User: An aspartate sits right beside a leucine, charge next to grease, on a helix of my target, a SnoaL-like domain-containing protein from Rhizobiaceae. How does a 93-residue minibinder meet that surface?

Target: MSHISGSSTPSPRDVADLYLARVGAFWGAPEDPKKSAAIADLFADDVDWHVAGDPALVPWAGRRRTRDTVCAFFPVLAQGVEPRRYEVKRILADDTMAVIVGDLTSAIRSTGKLVESPFAIEFTVLDGKITHYQLHEDSYAVALAASVR

Starting binder: SAEDLFDELERLALELLREYRRQRSRSSDSDDEDFLRKILIALADYPDDDDELDALERLVRRIANSSRNRAIRRIARRFRRALRRYRRARRQQ

The two are predicted to dock like this:
Amino acid sequence: MSHISGSSTPSPRDVADLYLARVGAFWGAPEDPKKSAAIADLFADDVDWHVAGDPALVPWAGRRRTRDTVCAFFPVLAQGVEPRRYEVKRILADDTMAVIVGDLTSAIRSTGKLVESPFAIEFTVLDGKITHYQLHEDSYAVALAASVR
Amino acid sequence: SAEDLFDELERLALELLREYRRQRSRSSDSDDEDFLRKILIALADYPDDDDELDALERLVRRIANSSRNRAIRRIARRFRRALRRYRRARRQQ
Repeated sequence: MSHISGSSTPSPRDVADLYLARVGAFWGAPEDPKKSAAIADLFADDVDWHVAGDPALVPWAGRRRTRDTVCAFFPVLAQGVEPRRYEVKRILADDTMAVIVGDLTSAIRSTGKLVESPFAIEFTVLDGKITHYQLHEDSYAVALAASVR
Repeated sequence: SAEDLFDELERLALELLREYRRQRSRSSDSDDEDFLRKILIALADYPDDDDELDALERLVRRIANSSRNRAIRRIARRFRRALRRYRRARRQQ
């Protein structure tokens, strides 16, 4: 009888911890394509990704459906914002999902305006890969800060 | 391979973090969790110089020698062995 205790397949909580670590490393060197690729490797080939907002005003916003387009999100985000504070308050998880809850402050590079927002990121994880990703944040504050007015 | 050994380091870092979280109700030692998270971030940077790898070794050696939790000490010792194998494998590339 062979018994594997689940240590070879990351749980939803493990995936959340890896996501946060790889995003942290990405911000240390956002020009290095290996950093965004490492984040994208946590995602399935087909994924339901959403960050709310109008892409004409907030270029990183919108839906993405593939690992490659998820990978492309991170350089677009780095061109648009400078992170100032990113505080994780809690990670909640069950057998299929994880939610990261926290608060952030970012500067919009084009306007110099700050966004202060709570956030929650929900992940659905199947076979150790993210198949659904939803960022919940104050998208009105983001759009307002991205506006020159 | 070096890539396989790196994956093992990442899995062991996650195992340390999980075991520490299991213990949290008994301890108010938040500094250990912060250090464990920093191991995971350091691994996500794909460390390849001796100073970075020496710093990881020192941190995990402290955990292996001083944690009161036998399971945490065991995982930390496994991490240290995997790190030595990883460093040797990198030199052969």

Reply: That aspartate is the target's Asp17. The binder's first helix lays Leu17 against it and pairs Arg21 with it, while its second helix covers target Ala21. All structures here are computed, and each change in binding reflects how a model rates the predicted interface, with nothing measured. Each step mutates the incumbent, the best binder so far.

User: What happens with methionine in place of Ala44 and glutamine in place of Asp45, on the second helix?

Reply: The predicted loss is large, and no reliable pose remains. Ala44 rests on target Ala21 and Arg22, where methionine may not fit. Glutamine also gives up Asp45's salt bridge to target Lys35, so either mutation could be responsible.

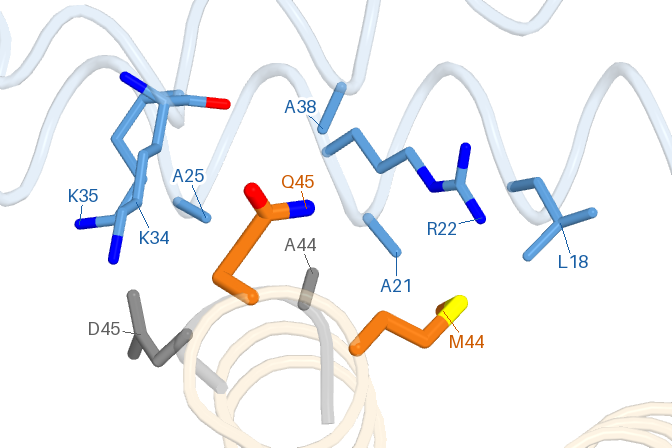
Methionine in place of Ala44 and glutamine in place of Asp45 near target Ala21, Arg22 and Lys35, with old side chains gray, new ones orange and target residues blue. Only one of the repeated predictions is pictured each time, with dashes for its possible hydrogen bonds; the description keeps to bonds found in a majority of the models.

User: And histidine in place of Phe6, lysine in place of Ile41 and leucine in place of Ile72?

Reply: This variant scores above the start and becomes the incumbent. On the second helix, Ile41 touches target Ala21, whereas the longer lysine reaches target Gly24, whose lack of a side chain may leave room. Positions 6 and 72 make no lasting contact, but could share the credit.

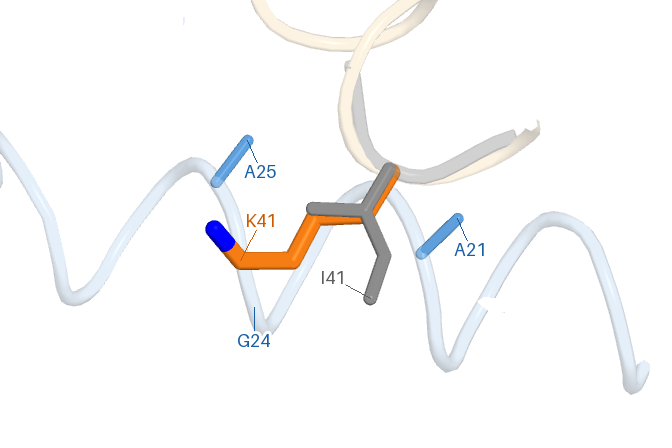
Lysine in place of Ile41, near target Ala21, Gly24 and Ala25.

User: On the first helix, how about aspartate in place of Glu10 and lysine in place of Leu17?

Reply: The modelled interface deteriorates sharply, leaving no trustworthy placement. Glu10 lies against target Leu18 and pairs with target Arg22; aspartate keeps the charge but may fall short. Lysine could in principle pair with target Asp17, but may pack less well there than leucine.

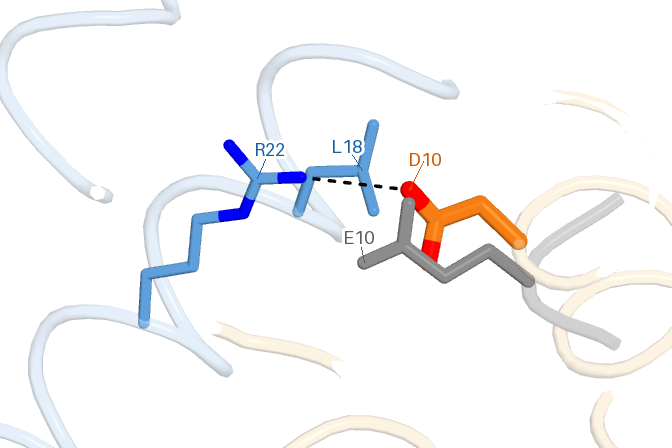
Aspartate in place of Glu10, near target Leu18 and Arg22.

User: What about lysine in place of Arg37 and proline in place of Leu40?

Reply: The pair is predicted to be strongly deleterious, with no dependable pose. In the incumbent, Arg37 forms a salt bridge with target Asp17, and Leu40 covers target Asp17, Leu18 and Ala21. Proline lacks a backbone hydrogen bond donor and probably distorts the second helix, which carries both.

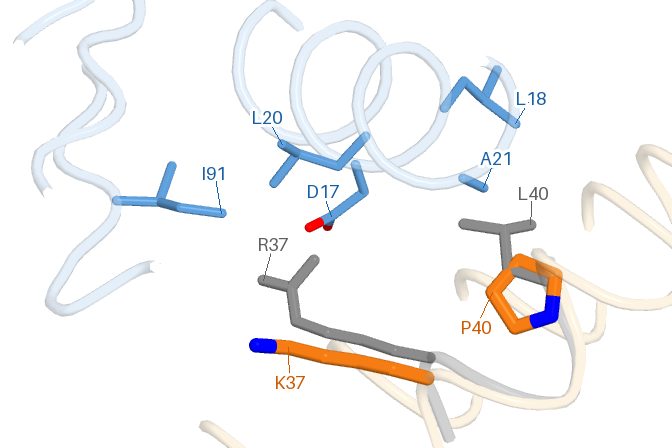
Proline in place of Leu40 and lysine in place of Arg37, near target Asp17, Leu18 and Ala21.

User: Take tyrosine in place of Leu14, asparagine in place of Arg37 and methionine in place of Lys41.

Reply: That scores far below the incumbent, and the model cannot settle on a complex. Leu14, on the first helix, nestles against target Asp14 and Leu18, where a ring may be too bulky. The other mutations remove the charge facing target Asp17 and alter the contact with target Gly24.

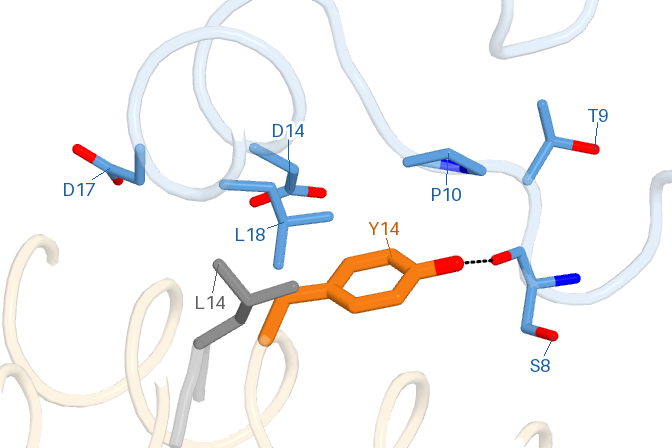
Tyrosine in place of Leu14, near target Asp14, Asp17 and Leu18.

User: And arginine in place of Leu14, with tyrosine in place of Arg18?

Reply: The predicted effect is strongly negative, and the binding pose becomes uncertain. Tyrosine cannot reproduce Arg18's salt bridge to target Asp14. The new arginine brings a charge nearby, but probably makes a poor partner for target Leu18.

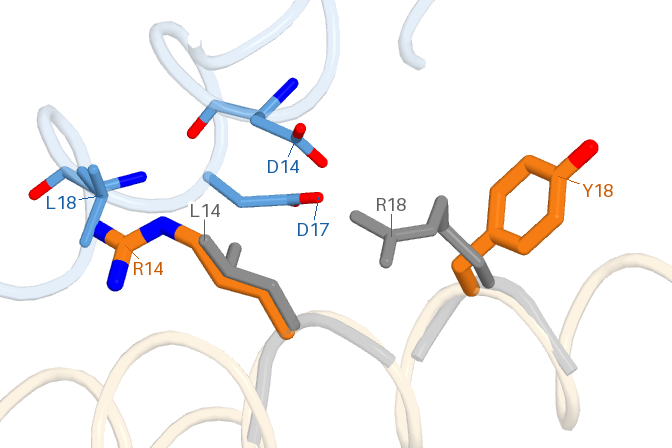
Arginine in place of Leu14 and tyrosine in place of Arg18, overlaid on the earlier pose near target Asp14, Asp17 and Leu18.

User: What does serine in place of Arg11 do, alongside isoleucine in place of Tyr46?

Reply: It brings a predicted loss. Arg11 on the first helix has no stable target contact, and serine only grazes target Ser7. Loop position 46 is by now off the target with either residue. The contacts do not explain the drop.

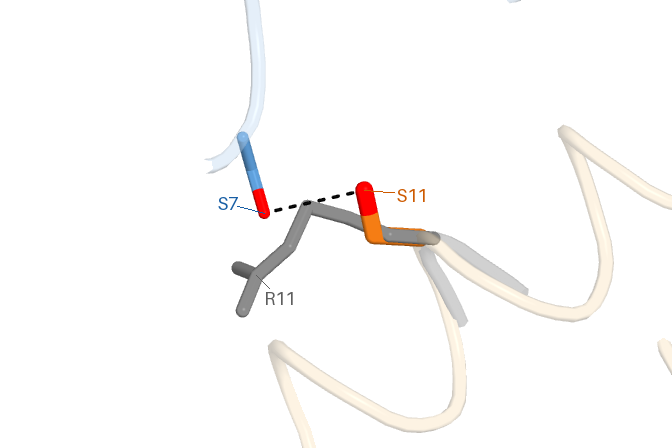
Serine in place of Arg11, near target Ser7.

User: Next, methionine in place of Arg11, glutamate in place of Arg21 and proline in place of Ala44?

Reply: Together they score far below the incumbent, with no credible pose. Arg21 lies against target Arg13, a like charge, and pairs with target Asp17. Glutamate might suit the former but would repel the latter. Proline may also bend the helix over target Ala21, while position 11 has no contact to lose.

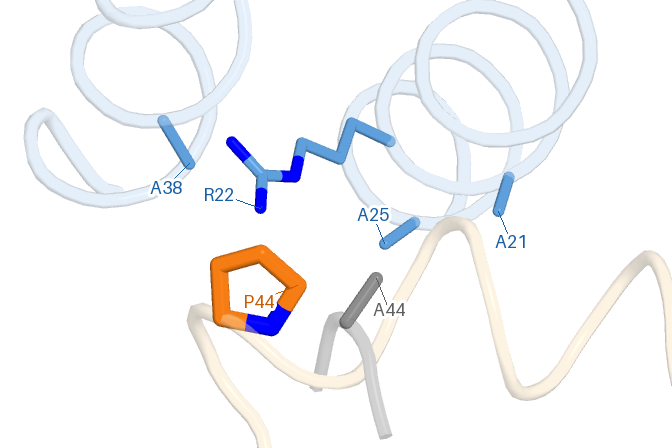
Proline in place of Ala44, overlaid on the earlier pose near target Ala21 and Arg22.

User: How about lysine in place of Glu10 and asparagine in place of Arg11?

Reply: The modelled interface deteriorates. Lysine still touches target Leu18, but the salt bridge to target Arg22 goes, a plausible cause. Asn11 hydrogen-bonds to the backbone of target Ser7. The second helix also seems to shift: Leu40 and Ala44 leave target Ala21, and Lys41 meets target Ala25.

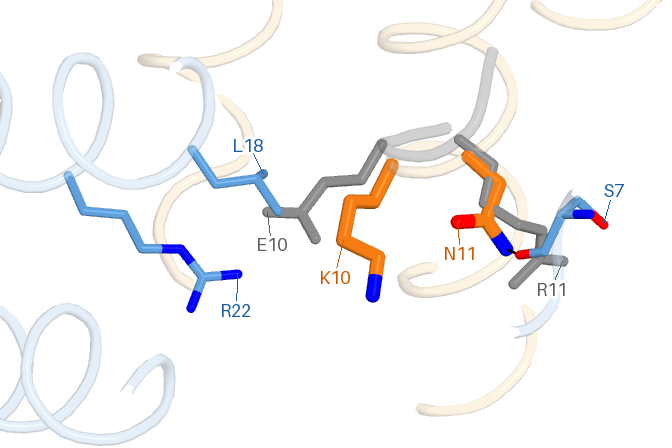
Lysine in place of Glu10 and asparagine in place of Arg11, near target Ser7, Leu18 and Arg22.

User: And asparagine in place of Arg11 with methionine in place of Leu17?

Reply: This is predicted to be beneficial, and both carry forward. Methionine lies against target Asp17 as leucine does, perhaps fitting more flexibly, while Asn11 makes no persistent contact. Neither is isolated, but tolerance of Asn11 here points to Lys10 as the previous step's problem.

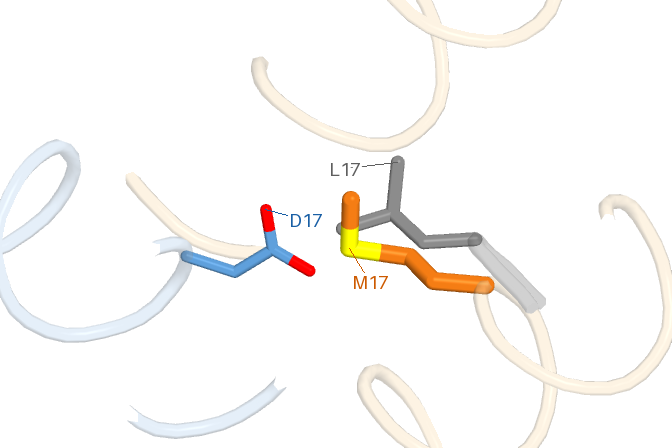
Methionine in place of Leu17, beside target Asp17.

User: What follows from asparagine in place of Leu14 and glutamate in place of Leu40?

Reply: A large predicted loss, with no convincing docked structure. Both leucines cover target Leu18, so polar replacements probably strip away hydrophobic packing. Glutamate would also bring negative charge close to target Asp17.

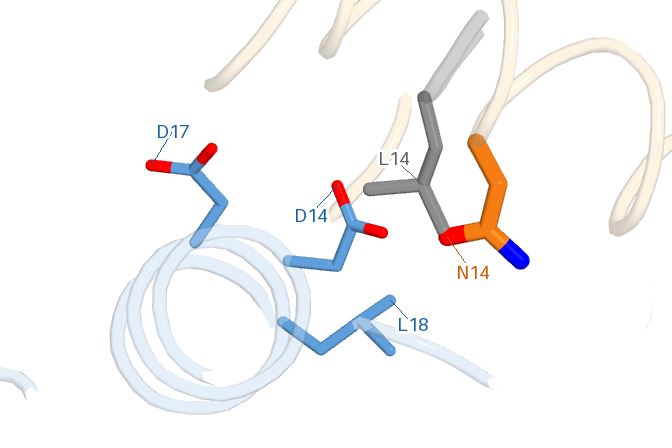
Asparagine in place of Leu14, overlaid on the earlier pose near target Asp14, Asp17 and Leu18.

User: Suppose tryptophan in place of Arg21 and lysine in place of Arg37.

Reply: The predicted effect is negative. Both arginines pair with target Asp17, despite sitting near target Arg13. Tryptophan keeps only the packing on Arg13, lysine holds no contact, and binder Met17 loses its touch on Asp17. Leaving that aspartate unpaired likely costs more than easing the repulsion saves.

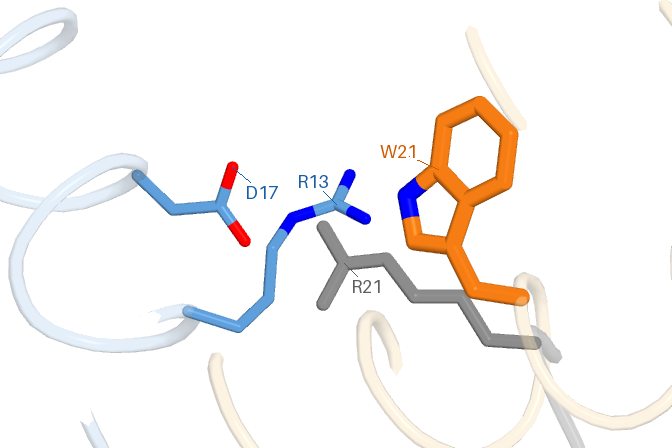
Tryptophan in place of Arg21, near target Arg13 and Asp17.

User: What about proline in place of Ser27 and asparagine in place of Asp45?

Reply: The modelled interface improves, giving a new incumbent. Position 45 trades its salt bridge with target Lys35 for packing on target Ala25, so that bridge appears dispensable. Pro27 sits in a loop off the target and might stiffen it. Either could contribute.

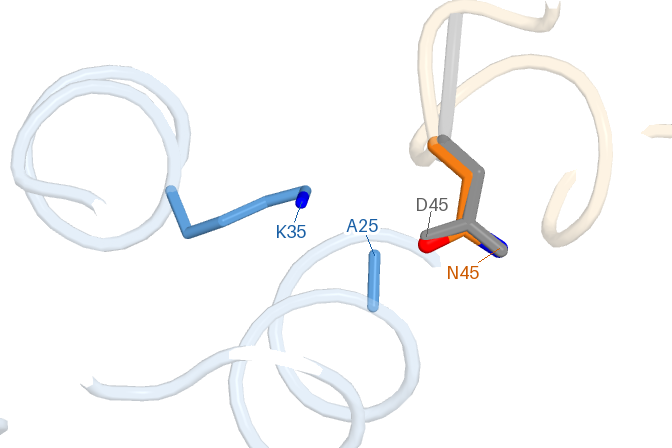
Asparagine in place of Asp45, near target Ala25 and Lys35.

User: Then methionine in place of Leu16, on the first helix, and glutamate in place of Tyr46?

Reply: There is a predicted gain, and both are kept. Neither position holds on to the target before or after. Binder Met17 and Leu40 loosen from target Asp17, and Arg37 is no longer close to target Arg13. Less repulsion might help, but the contacts offer no clear explanation.

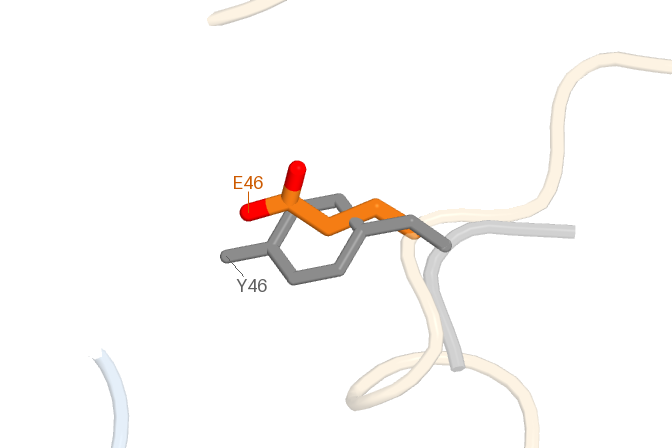
Glutamate in place of Tyr46, with no target residue close enough to draw.

User: How do asparagine in place of Gln23, proline in place of Arg24 and alanine in place of Leu56 fare?

Reply: They score far below the incumbent. The first two sit in a loop and the last on the third helix, all off the target. Binder Met17 regains target Asp17, and binder Glu33 pairs with target Arg13 while approaching Asp17's like charge. The binder's own fold may be disturbed, though the contacts leave the cause open.

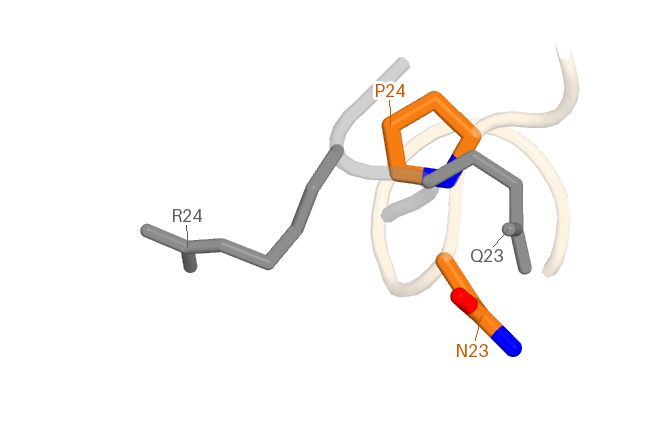
Asparagine in place of Gln23 and proline in place of Arg24, with no target residue close enough to draw.

User: And phenylalanine in place of Leu14, proline in place of Arg37 and lysine in place of Leu40?

Reply: The set is predicted to be highly deleterious, and no pose can be trusted. Phenylalanine may crowd target Asp14 and Leu18, and proline removes a salt bridge to target Asp17 while straining the helix. Lysine adds charge where Leu40 now lightly brushes target Asp17, Leu18 and Ala21.

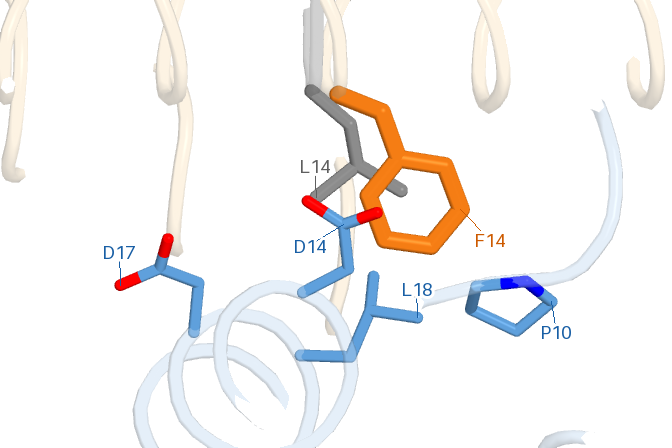
Phenylalanine in place of Leu14, overlaid on the earlier pose near target Pro10, Asp14, Asp17 and Leu18.

User: What of lysine in place of Glu10, glutamate in place of Met17 and proline in place of Leu40?

Reply: The modelled interface deteriorates severely, with no well-defined pose. Lysine would face target Arg22, and glutamate would face target Asp17, which Met17 just skims. Both are like-charge pairings, and proline probably disrupts the second helix too.

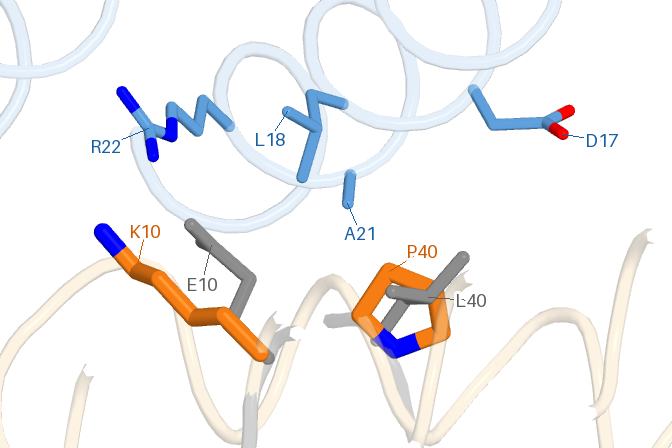
Lysine in place of Glu10 and proline in place of Leu40, overlaid on the earlier pose near target Asp17, Leu18, Ala21 and Arg22.

User: And leucine in place of Ala2 with alanine in place of Arg37?

Reply: That scores below the incumbent. Position 2, at the start of the first helix, stays off the target, while alanine forfeits the salt bridge to target Asp17. Binder Met17 and Leu40 pack more closely on that aspartate, and Leu40 on target Leu18, apparently without making up for it.

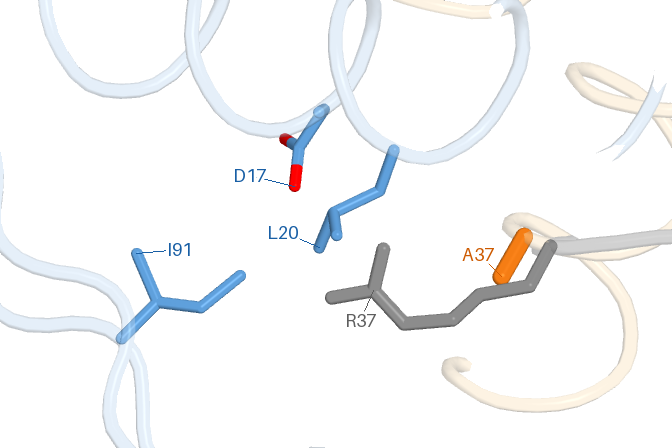
Alanine in place of Arg37, near target Asp17, Leu20 and Ile91.

User: Which design comes out best?

Reply: The incumbent carrying His6, Asn11, Met16, Met17, Pro27, Lys41, Asn45, Glu46 and Leu72. It scores far above the start, with a confidently predicted interface.

Final binder: SAEDLHDELENLALEMMREYRRQRSRPSDSDDEDFLRKILKALANEPDDDDELDALERLVRRIANSSRNRALRRIARRFRRALRRYRRARRQQ

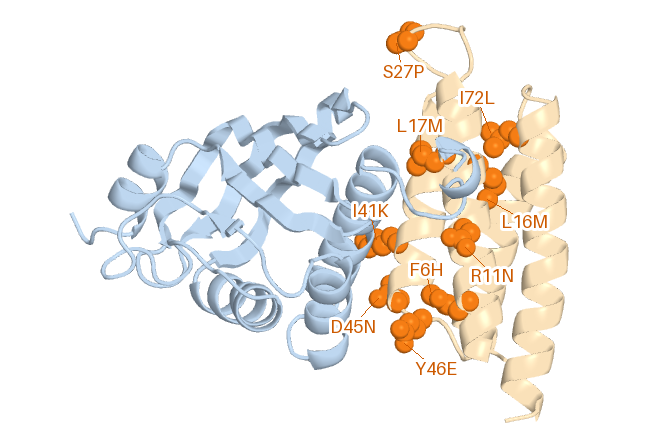
The final complex, with the target pale blue, the binder pale orange and side chains that differ from the start as orange spheres.

User: So what does this target want from a binder?

Reply: The predictions favor charge pairing around a compact hydrophobic patch. On the binder, that means Arg21 and Arg37 for target Asp17, Arg18 for target Asp14, and Glu10 for target Arg22. Leu14 covers target Leu18, with Leu40 lightly alongside, and small Ala44 fits against target Ala21. Leucine or methionine suits position 17. At the edge, Lys41 and neutral Asn45 meet target Gly24 and Ala25.

The predictions disfavor proline in the second helix, aromatic or polar residues at 14, charge at 17 or 40, and shortening or reversing the salt-bridging side chains. Because every step combines mutations, these preferences are inferences, and even positions away from the target need care.